# Side-chain replacements in a minibinder against phosphoheptose isomerase

The target, a bacterial phosphoheptose isomerase: MSALPHPLPHPLPRPARRPATAPPRVDPDATFLEGLRAHRALFDQLDALGPDIARAATLMSDTLRAGRKLMLMGNGGSAADCQHLAAEFTGRFSRERAPLAAVALTTDSSALTCIGNDYGFEQVFSRQVAGLGAPGDCVIGISTSGNSPNVLRGLAQARQLGMTTIGLSGRDGGAMRELCDLCLVVQHSDTARIQEAHIFIGHTWCALVEQALLAP

The starting minibinder, 92 residues long: MEEEFRAFDEELQRRMRNLRRKLRMYQRRLAASTNPRERNELQIDIIIARAQLKRLDDLEATQRRIVAAYRAAGGKASDEIEQAFADLVASH

In silico complex, binder last:
């Protein structure tokens, strides 16, 4: 039996003015520098992922060459990354070229709300994968924890349907590692730093895929 | 440090037992189901449960190596042992 929360009966009295000698609560320069240093340290270690970044780009290029499509899924900031990267393929990245088949499963609010309401939010990607995916397509799951239930279900559904699965994860890679043909693990504990590396990797993929598909 | 090792192991074993129980339940339900939608959902549940167990197996193996190193050092936690365990706990 859980404890019941205690209601707050009345607003508390306003605190006395803090003493003039009290230290500041927040130092914006320290926050900025701490973040910048963490970002640099993480990026100094990213070259270890280079071979796997290239292998993932090869899988994507092979998918697109075969007339198949890329599908991207993720939550929150990673959902924004999904549509950002999909647009780089269907629109353009750095060169004029024909559109490339990519779609983010994160943008159709009617699908997201219908599936979330009727089947549960853990199914919002897997149901779209089942409806839109075909054998030989490629699904890219983005999860900073590597354990997001809807991303895991989407990857599992993709594997059942004969699709290539690529992961972009963080921390220890989570259960997501076991559901991907290739899972890039950004080994860090801070979601913000992980997502900075994720978008860098995603842009690198855009460049590599363009180079591969536009080479003579 | 012994208490922290034991608490982590107990929680890990509890999670593994719970996942194994769920996996057996999903497998039994799949064997009995004739509904194509239900069968697909159960297959996905099984795949995810296996992925989660594999991850917990990896955490268990890491914890065992940390404990072995701690005991080989005479029950002294070096900076390396403390950092490895802190990393393991953060992965949990």
């Amino acid at each position: 039996m859980s404890a019941l929360p205690h209601p707050l009966p009345h607003p508390l009295p306003r605190p006395a003015r803090r003493p003039a000698t009290a230290p500041p609560r927040v130092d914006p320069d320290a926050t900025f520098l701490e973040g910048l240093r963490a970002h640099r340290a993480l990026f100094d270690q990213l070259d270890a992922l280079g071979p796997d970044i290239a292998r993932a780009a090869t899988l994507m290029s092979d998918t697109l060459r075969a007339g198949r499509k890329l599908m991207l899924m993720g939550n929150g900031g990673s959902a924004a990354d999904c549509q950002h990267l999909a647009a780089e393929f269907t629109g353009r990245f750095s060169r004029e070229r024909a559109p490339l088949a990519a779609v983010a499963l994160t943008t159709d609010s009617s699908a997201l709300t219908c599936i979330g309401n009727d089947y549960g939010f853990e199914q919002v990607f897997s149901r779209q994968v089942a409806g839109l995916g075909a054998p030989g397509d490629c699904v890219i799951g983005i999860s900073t924890s590597g354990n997001s239930p809807n991303v895991l279900r989407g990857l599992a559904q993709a594997r059942q349907l004969g699709m290539t699965t690529i992961g972009l994860s963080g921390r220890d890679g989570g259960a997501m590692r076991e559901l991907c043909d290739l899972c890039l693990v950004v080994q860090h504990s801070d979601t913000a730093r992980i997502q900075e590396a994720h978008i860098f990797i995603g842009h690198t993929w855009c460049a590599l895929v363009e180079q591969a598909l536009l080479a003579p | 440090m012994e208490e922290e090792f034991r608490a982590f192991d107990e929680e890990l074993q509890r999670r593994m037992r719970n996942l194994r129980r769920k996996l057996r339940m999903y497998q039994r339900r799949l064997a009995a189901s004739t509904n194509p939608r239900e069968r697909n959902e159960l297959q996905i549940d099984i795949i995810i449960a296996r992925a989660q167990l594999k991850r917990l197996d990896d955490l268990e193996a890491t914890q065992r190596r940390i404990v072995a190193a701690y005991r080989a050092a005479g029950g002294k936690a070096s900076d390396e042992i403390e950092q490895a365990f802190a990393d393991l706990v953060a992965s949990h």

The site lay across two helical stretches of the target, roughly Leu152 to Gln160 and Ala175 to Leu179, and a loop carrying Asp172 and Gly174. It mixed leucines and alanines with charged and polar side chains, and the binder met it mainly through helix 2. Below, every residue numbered above 100 belongs to the target, and all others belong to the binder.

All structures and binding outcomes described here were predicted by computation, and none came from an assay. Each mutant was made from, and compared with, the best design up to that point, called the reference.

## Helix 2 from position 37 to position 48

The replacement p.Ile47Met was predicted to improve binding. On helix 2, Ile47 had rested against the target's Ala156 and Gln160. Methionine kept both and also reached Arg159 and Leu179, probably because its longer, unbranched chain could stretch between the two target helices. A salt bridge from the binder's Asp58 to Arg177 was lost, but the mutant still became the reference.

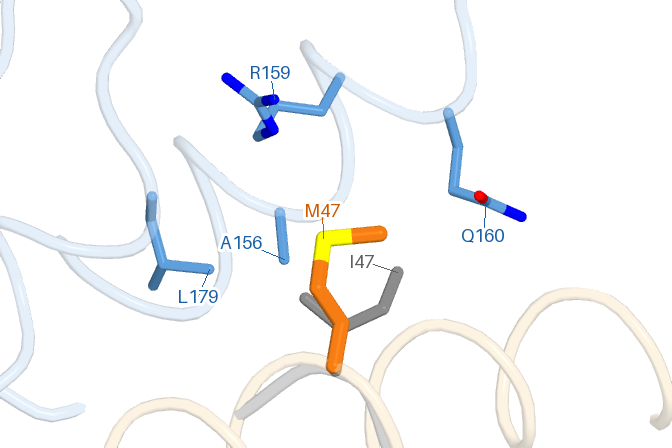
The replacement p.Ile47Met, with the old side chain in gray, the new one in orange, and target residues Ala156, Arg159, Gln160 and Leu179 in blue. In every panel, a dashed line is a polar contact in that particular model; only those that persist from model to model count as bonds in the text.

With p.Ile48Asp, the design ranked far worse. Ile48 had nestled against Leu152, Arg153 and Ala156, whereas the mutant could not be placed reliably on the target. That left no new contacts to inspect, but burying a carboxylate against a largely nonpolar surface was a likely cost.

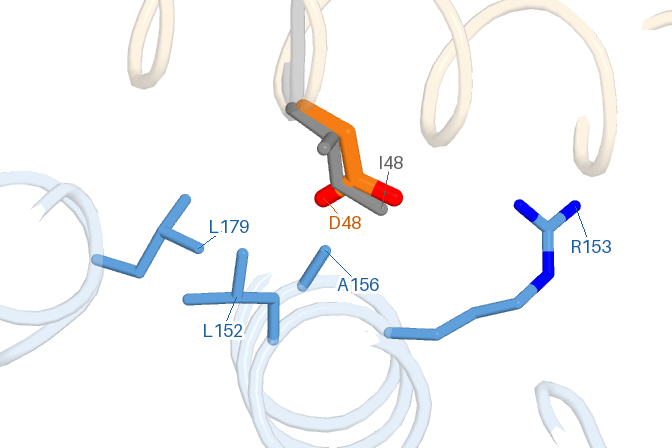
The p.Ile48Asp mutant laid onto the reference pose, with target residues Leu152, Arg153, Ala156 and Leu179.

The ranking hardly moved for p.Arg37Tyr. The binder's Arg37 had been close to another positive charge, the target's Arg127, and tyrosine only grazed Tyr119, Gln123 and Arg127. Removing the possible repulsion brought no evident benefit, so arginine stayed.

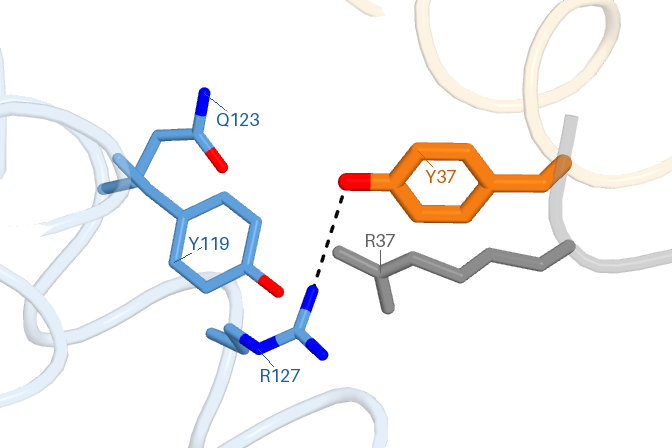
The replacement p.Arg37Tyr beside target residues Tyr119, Gln123 and Arg127.

The p.Ile44Val mutant was predicted to bind about as well as the reference. Valine, also branched and hydrophobic but one carbon smaller, covered the same Arg153, Ala156 and Gln157, which may explain the tolerance. Ser91, on binder helix 3, lost its contact with Asp172. The reference kept Ile44.

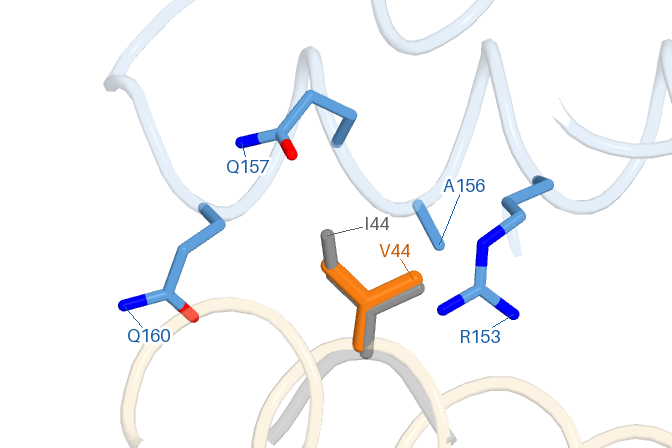
The replacement p.Ile44Val with target residues Arg153, Ala156, Gln157 and Gln160.

A large drop in predicted binding followed p.Ile48Arg. Where isoleucine had fitted against Leu152, Arg153 and Ala156, arginine gave no trustworthy model of the complex. Since both signs of charge fared badly, the trouble probably lay in giving up a well-fitted hydrophobic side chain.

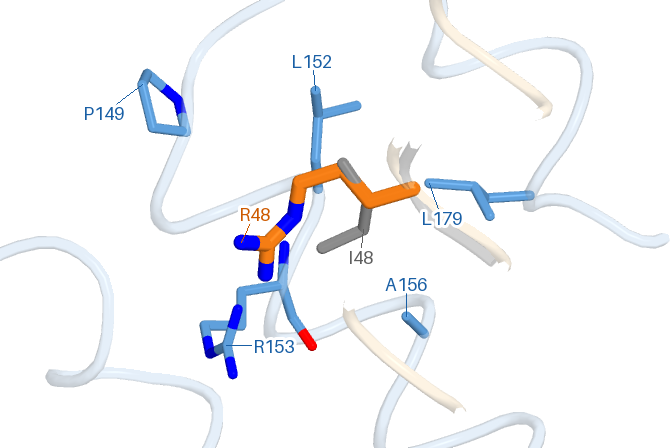
The p.Ile48Arg mutant laid onto the reference pose, with target residues Pro149, Leu152, Arg153, Ala156 and Leu179.

## The target surface from Asp172 to Leu179

The replacement p.Leu59Phe was expected neither to help nor to hurt. Leu59, farther along helix 2, only brushed Asp172, while the larger phenylalanine lay against it. A nonpolar ring has little to offer a carboxylate, which may be why the added contact earned nothing. It was not kept.

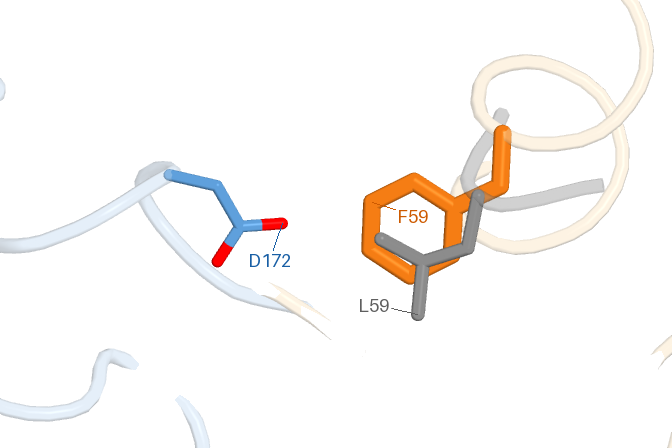
The replacement p.Leu59Phe beside target residue Asp172.

The p.Arg55His mutant ranked better. Arg55 had formed a salt bridge with Asp172 and leaned on Gly174. Histidine made a hydrogen bond to Asp172 and sat against Asp172, Gly174 and Ala175. Its compact ring seemed to suit the loop, fitting closely while still giving the aspartate a polar partner. The reference now carried p.Ile47Met + p.Arg55His.

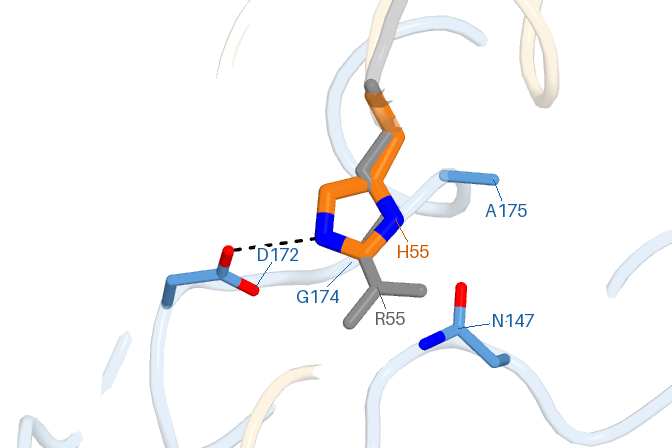
The replacement p.Arg55His with target residues Asn147, Asp172, Gly174 and Ala175.

The replacement p.Ala51Lys was predicted to impair binding severely. Ala51, one helical turn from Met47, had been tucked against Ala175, Glu178 and Leu179. Lysine lost Ala175 and made no salt bridge with Glu178, and Met47 came away from Arg159. The space was probably too tight for a long, charged side chain, even with an opposite charge nearby.

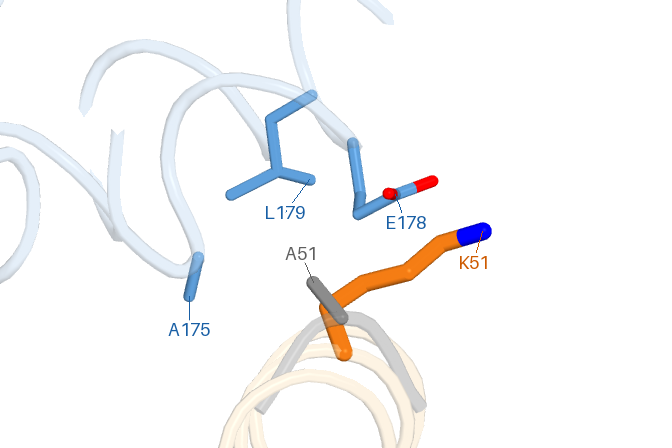
The replacement p.Ala51Lys with target residues Ala175, Glu178 and Leu179.

Tried on the His55 reference, p.Arg37Tyr again left the ranking about where it was. Neither arginine nor tyrosine held a lasting contact with the target in this background. A hydrogen bond appeared between the binder's Asn40 and Gln157, but the mutant was not carried forward.

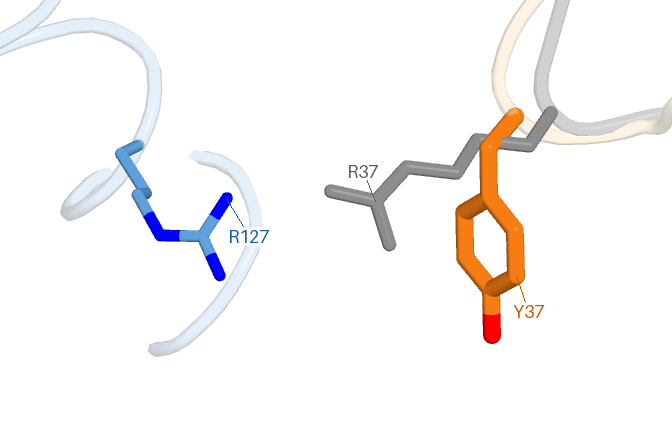
The replacement p.Arg37Tyr beside target residue Arg127.

Predicted binding was essentially unchanged by p.Lys54Arg. Lys54 lay along Glu178, and arginine kept that contact while adding a salt bridge to it. Charge pairs on a protein surface often gain little, because both partners must give up some water, and that may have applied here. Lys54 stayed.

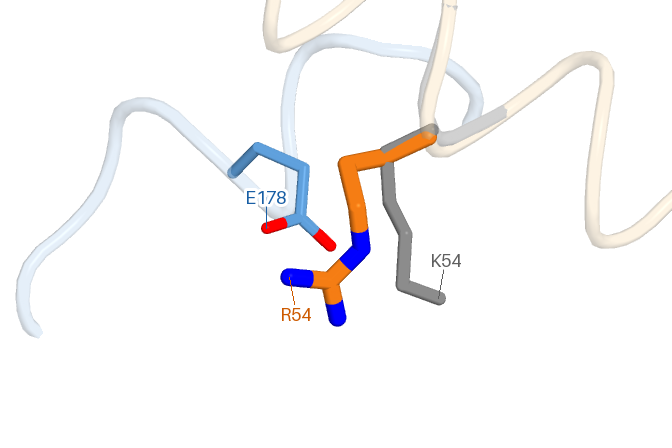
The replacement p.Lys54Arg beside target residue Glu178.

On the His55 reference, p.Leu59Phe ranked worse. Phenylalanine again turned a glancing contact with Asp172 into a fuller one, but this time the binder shifted on the target. One reading is that the ring disturbed the way His55 met the same aspartate. A replacement that had been neutral beside Arg55 was thus unfavorable once its neighbor changed.

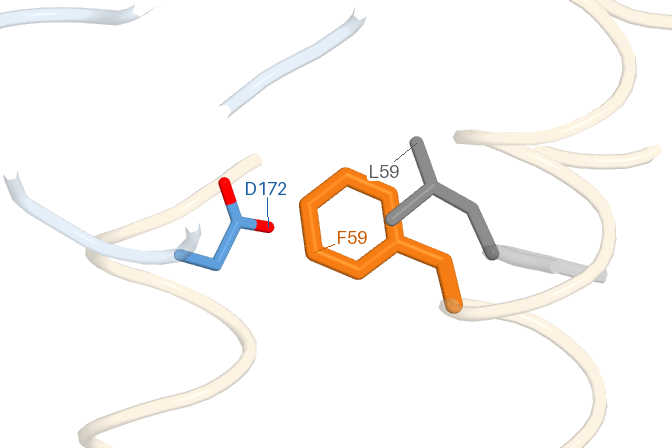
The replacement p.Leu59Phe with target residue Asp172.

## In and around the target helix bearing Arg153

The replacement p.Ile48Trp was expected to hurt a great deal. Tryptophan kept Leu152 and Arg153, lost Ala156, and reached Glu122 and Pro149, with a hydrogen bond to the Pro149 backbone. Elsewhere, Asn40 gained a hydrogen bond to Gln160, Ile44 came against Gln160, and the Ser91 backbone bonded to Asn147. These additions did not account for the result. More plausibly, the bulky ring could not sit where isoleucine had, and contacts made elsewhere were no substitute.

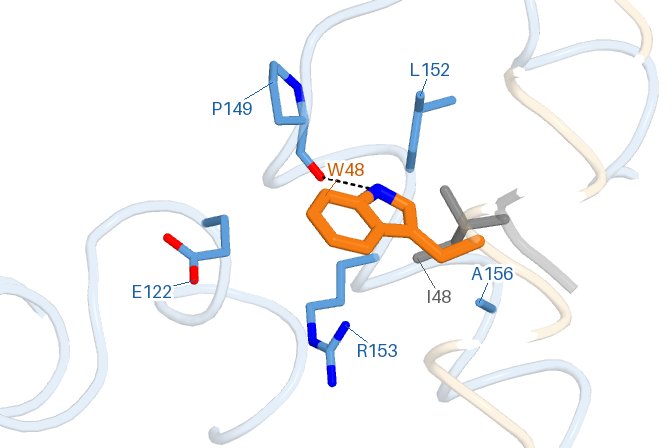
The replacement p.Ile48Trp with target residues Glu122, Pro149, Leu152, Arg153 and Ala156.

The p.Arg37Pro mutant ranked about level with the reference. Neither residue engaged the target consistently. Proline usually disrupts a helix, but position 37 lay at the start of helix 2, where it is more easily accommodated. Arg37 was retained.

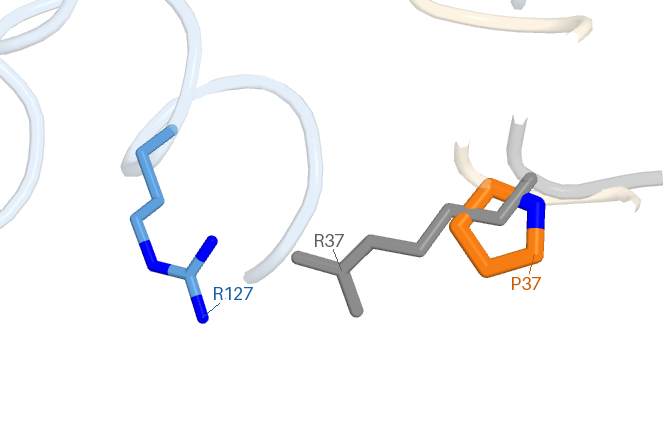
The replacement p.Arg37Pro beside target residue Arg127.

No real change in binding was predicted for p.Glu41Tyr. Glu41 had formed a salt bridge with Arg153, whereas tyrosine only skimmed Gln123 and Arg127. The binder's Asp45 also paired with Arg153, which may have made the glutamate dispensable. The reference stayed as it was.

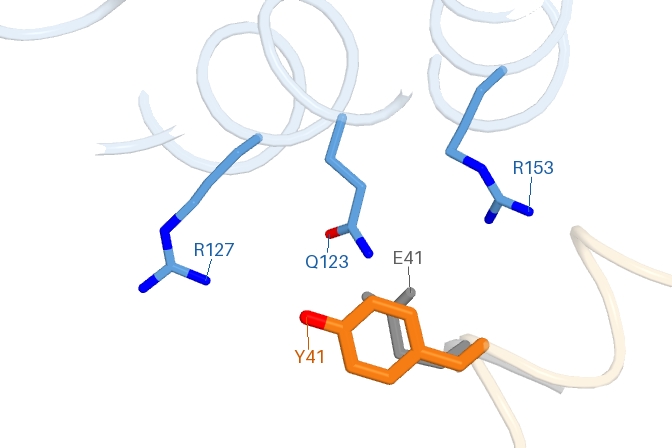
The replacement p.Glu41Tyr with target residues Gln123, Arg127 and Arg153.

With p.Gln52Arg, the ranking was much the same. Gln52 had only slight contact with Leu152 and Ala175, and arginine added an equally faint one with Pro149. The position appeared to lie on the rim, with room for a longer, charged side chain. Glutamine was kept.

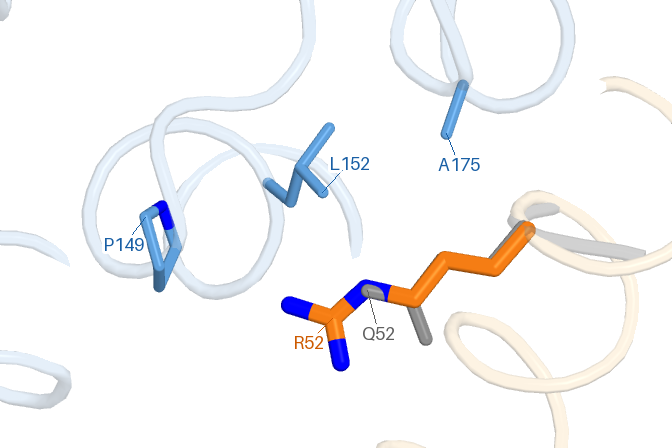
The replacement p.Gln52Arg, with the old binder laid onto the new pose, and target residues Pro149, Leu152 and Ala175.

The replacement p.Gln43Asn was expected to make little difference. Gln43 had a hydrogen bond to Gln160, which the shorter asparagine scarcely reached. Asn40, one turn away, picked up a hydrogen bond to Gln160 and perhaps compensated. Gln43 remained in the reference.

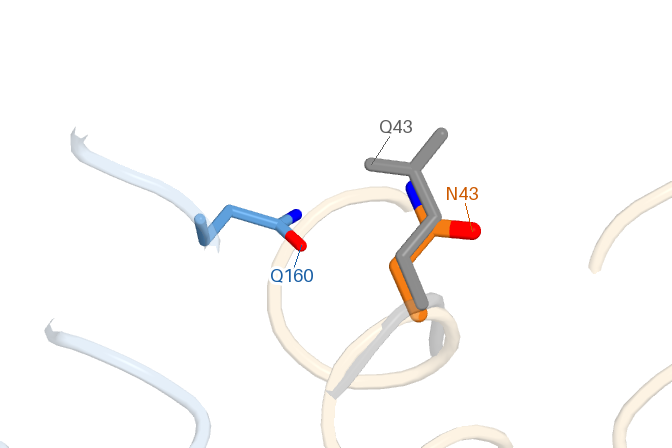
The replacement p.Gln43Asn beside target residue Gln160.

The p.Ile44Trp mutant was predicted to bind far worse. Ile44 had covered Arg153, Ala156 and Gln157. Tryptophan kept only Gln157 of these and lay against Gln160, to which it also formed a hydrogen bond. Glu41 lost its salt bridge with Arg153, and His55 no longer packed against Asp172. Given that valine had been tolerated, excess bulk was the likely problem, with effects reaching along the interface.

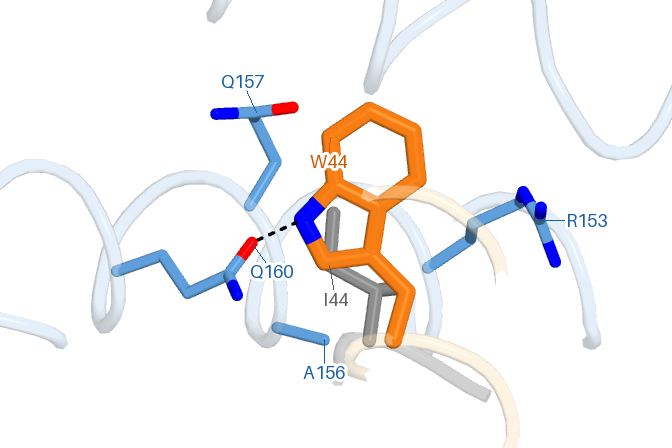
The replacement p.Ile44Trp with target residues Arg153, Ala156, Gln157 and Gln160.

## The loop at Asp172 and Gly174

The replacement p.His55Phe was predicted to impair binding. Phenylalanine stayed against Gly174 and Ala175 and reached Asn147, but it lost both the hydrogen bond and the packing with Asp172. Ser91 exchanged its own packing against Asp172 for a hydrogen bond. A ring alone was apparently not enough, which suggested that histidine's advantage came from combining that shape with a polar group.

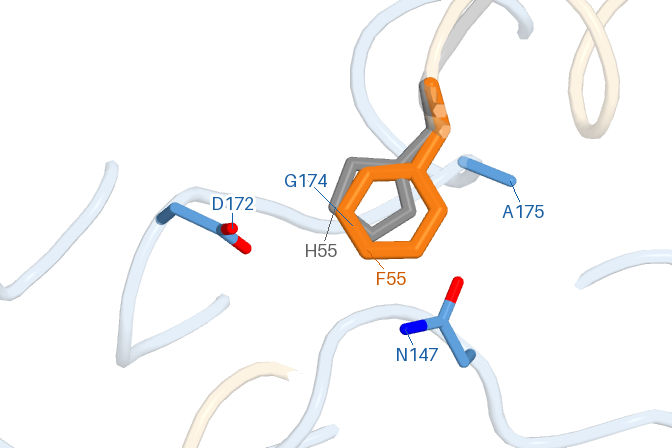
The replacement p.His55Phe, with the old binder laid onto the new pose, and target residues Asn147, Asp172, Gly174 and Ala175.

## The interface as a whole

The best design was p.Ile47Met + p.Arg55His. It ranked far better than the start, and its interface was predicted with confidence.

Its sequence: MEEEFRAFDEELQRRMRNLRRKLRMYQRRLAASTNPRERNELQIDIMIARAQLKHLDDLEATQRRIVAAYRAAGGKASDEIEQAFADLVASH

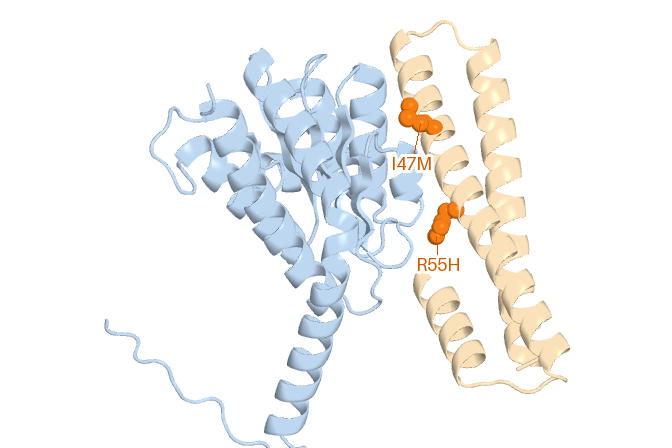
The whole complex, with the target in pale blue, the binder in pale orange, and the side chains from p.Ile47Met + p.Arg55His as orange spheres.

Against this target, the predictions favored a stripe of closely sized hydrophobic side chains along binder helix 2. That meant isoleucine or valine at 44, a long, flexible methionine at 47 reaching Arg159 and Leu179, isoleucine at 48 against Leu152 and Ala156, and a small alanine at 51. At 55 they favored histidine, which could both lie against the loop and hydrogen bond to Asp172.

Around this core, Glu41 and Asp45 paired with Arg153, Gln43 bonded to Gln160, Lys54 lay along Glu178, and Ser91 touched Asp172. The replacements tried at 37, 41, 43, 52 and 54 made little predicted difference, while Asp45 and Ser91 were never varied. The predictions argued against charge at 48, lysine at 51, tryptophan at 44 or 48, phenylalanine at 55, and phenylalanine at 59 once His55 was present. Overall, they favored a close fit in the core over extra contacts around its edge.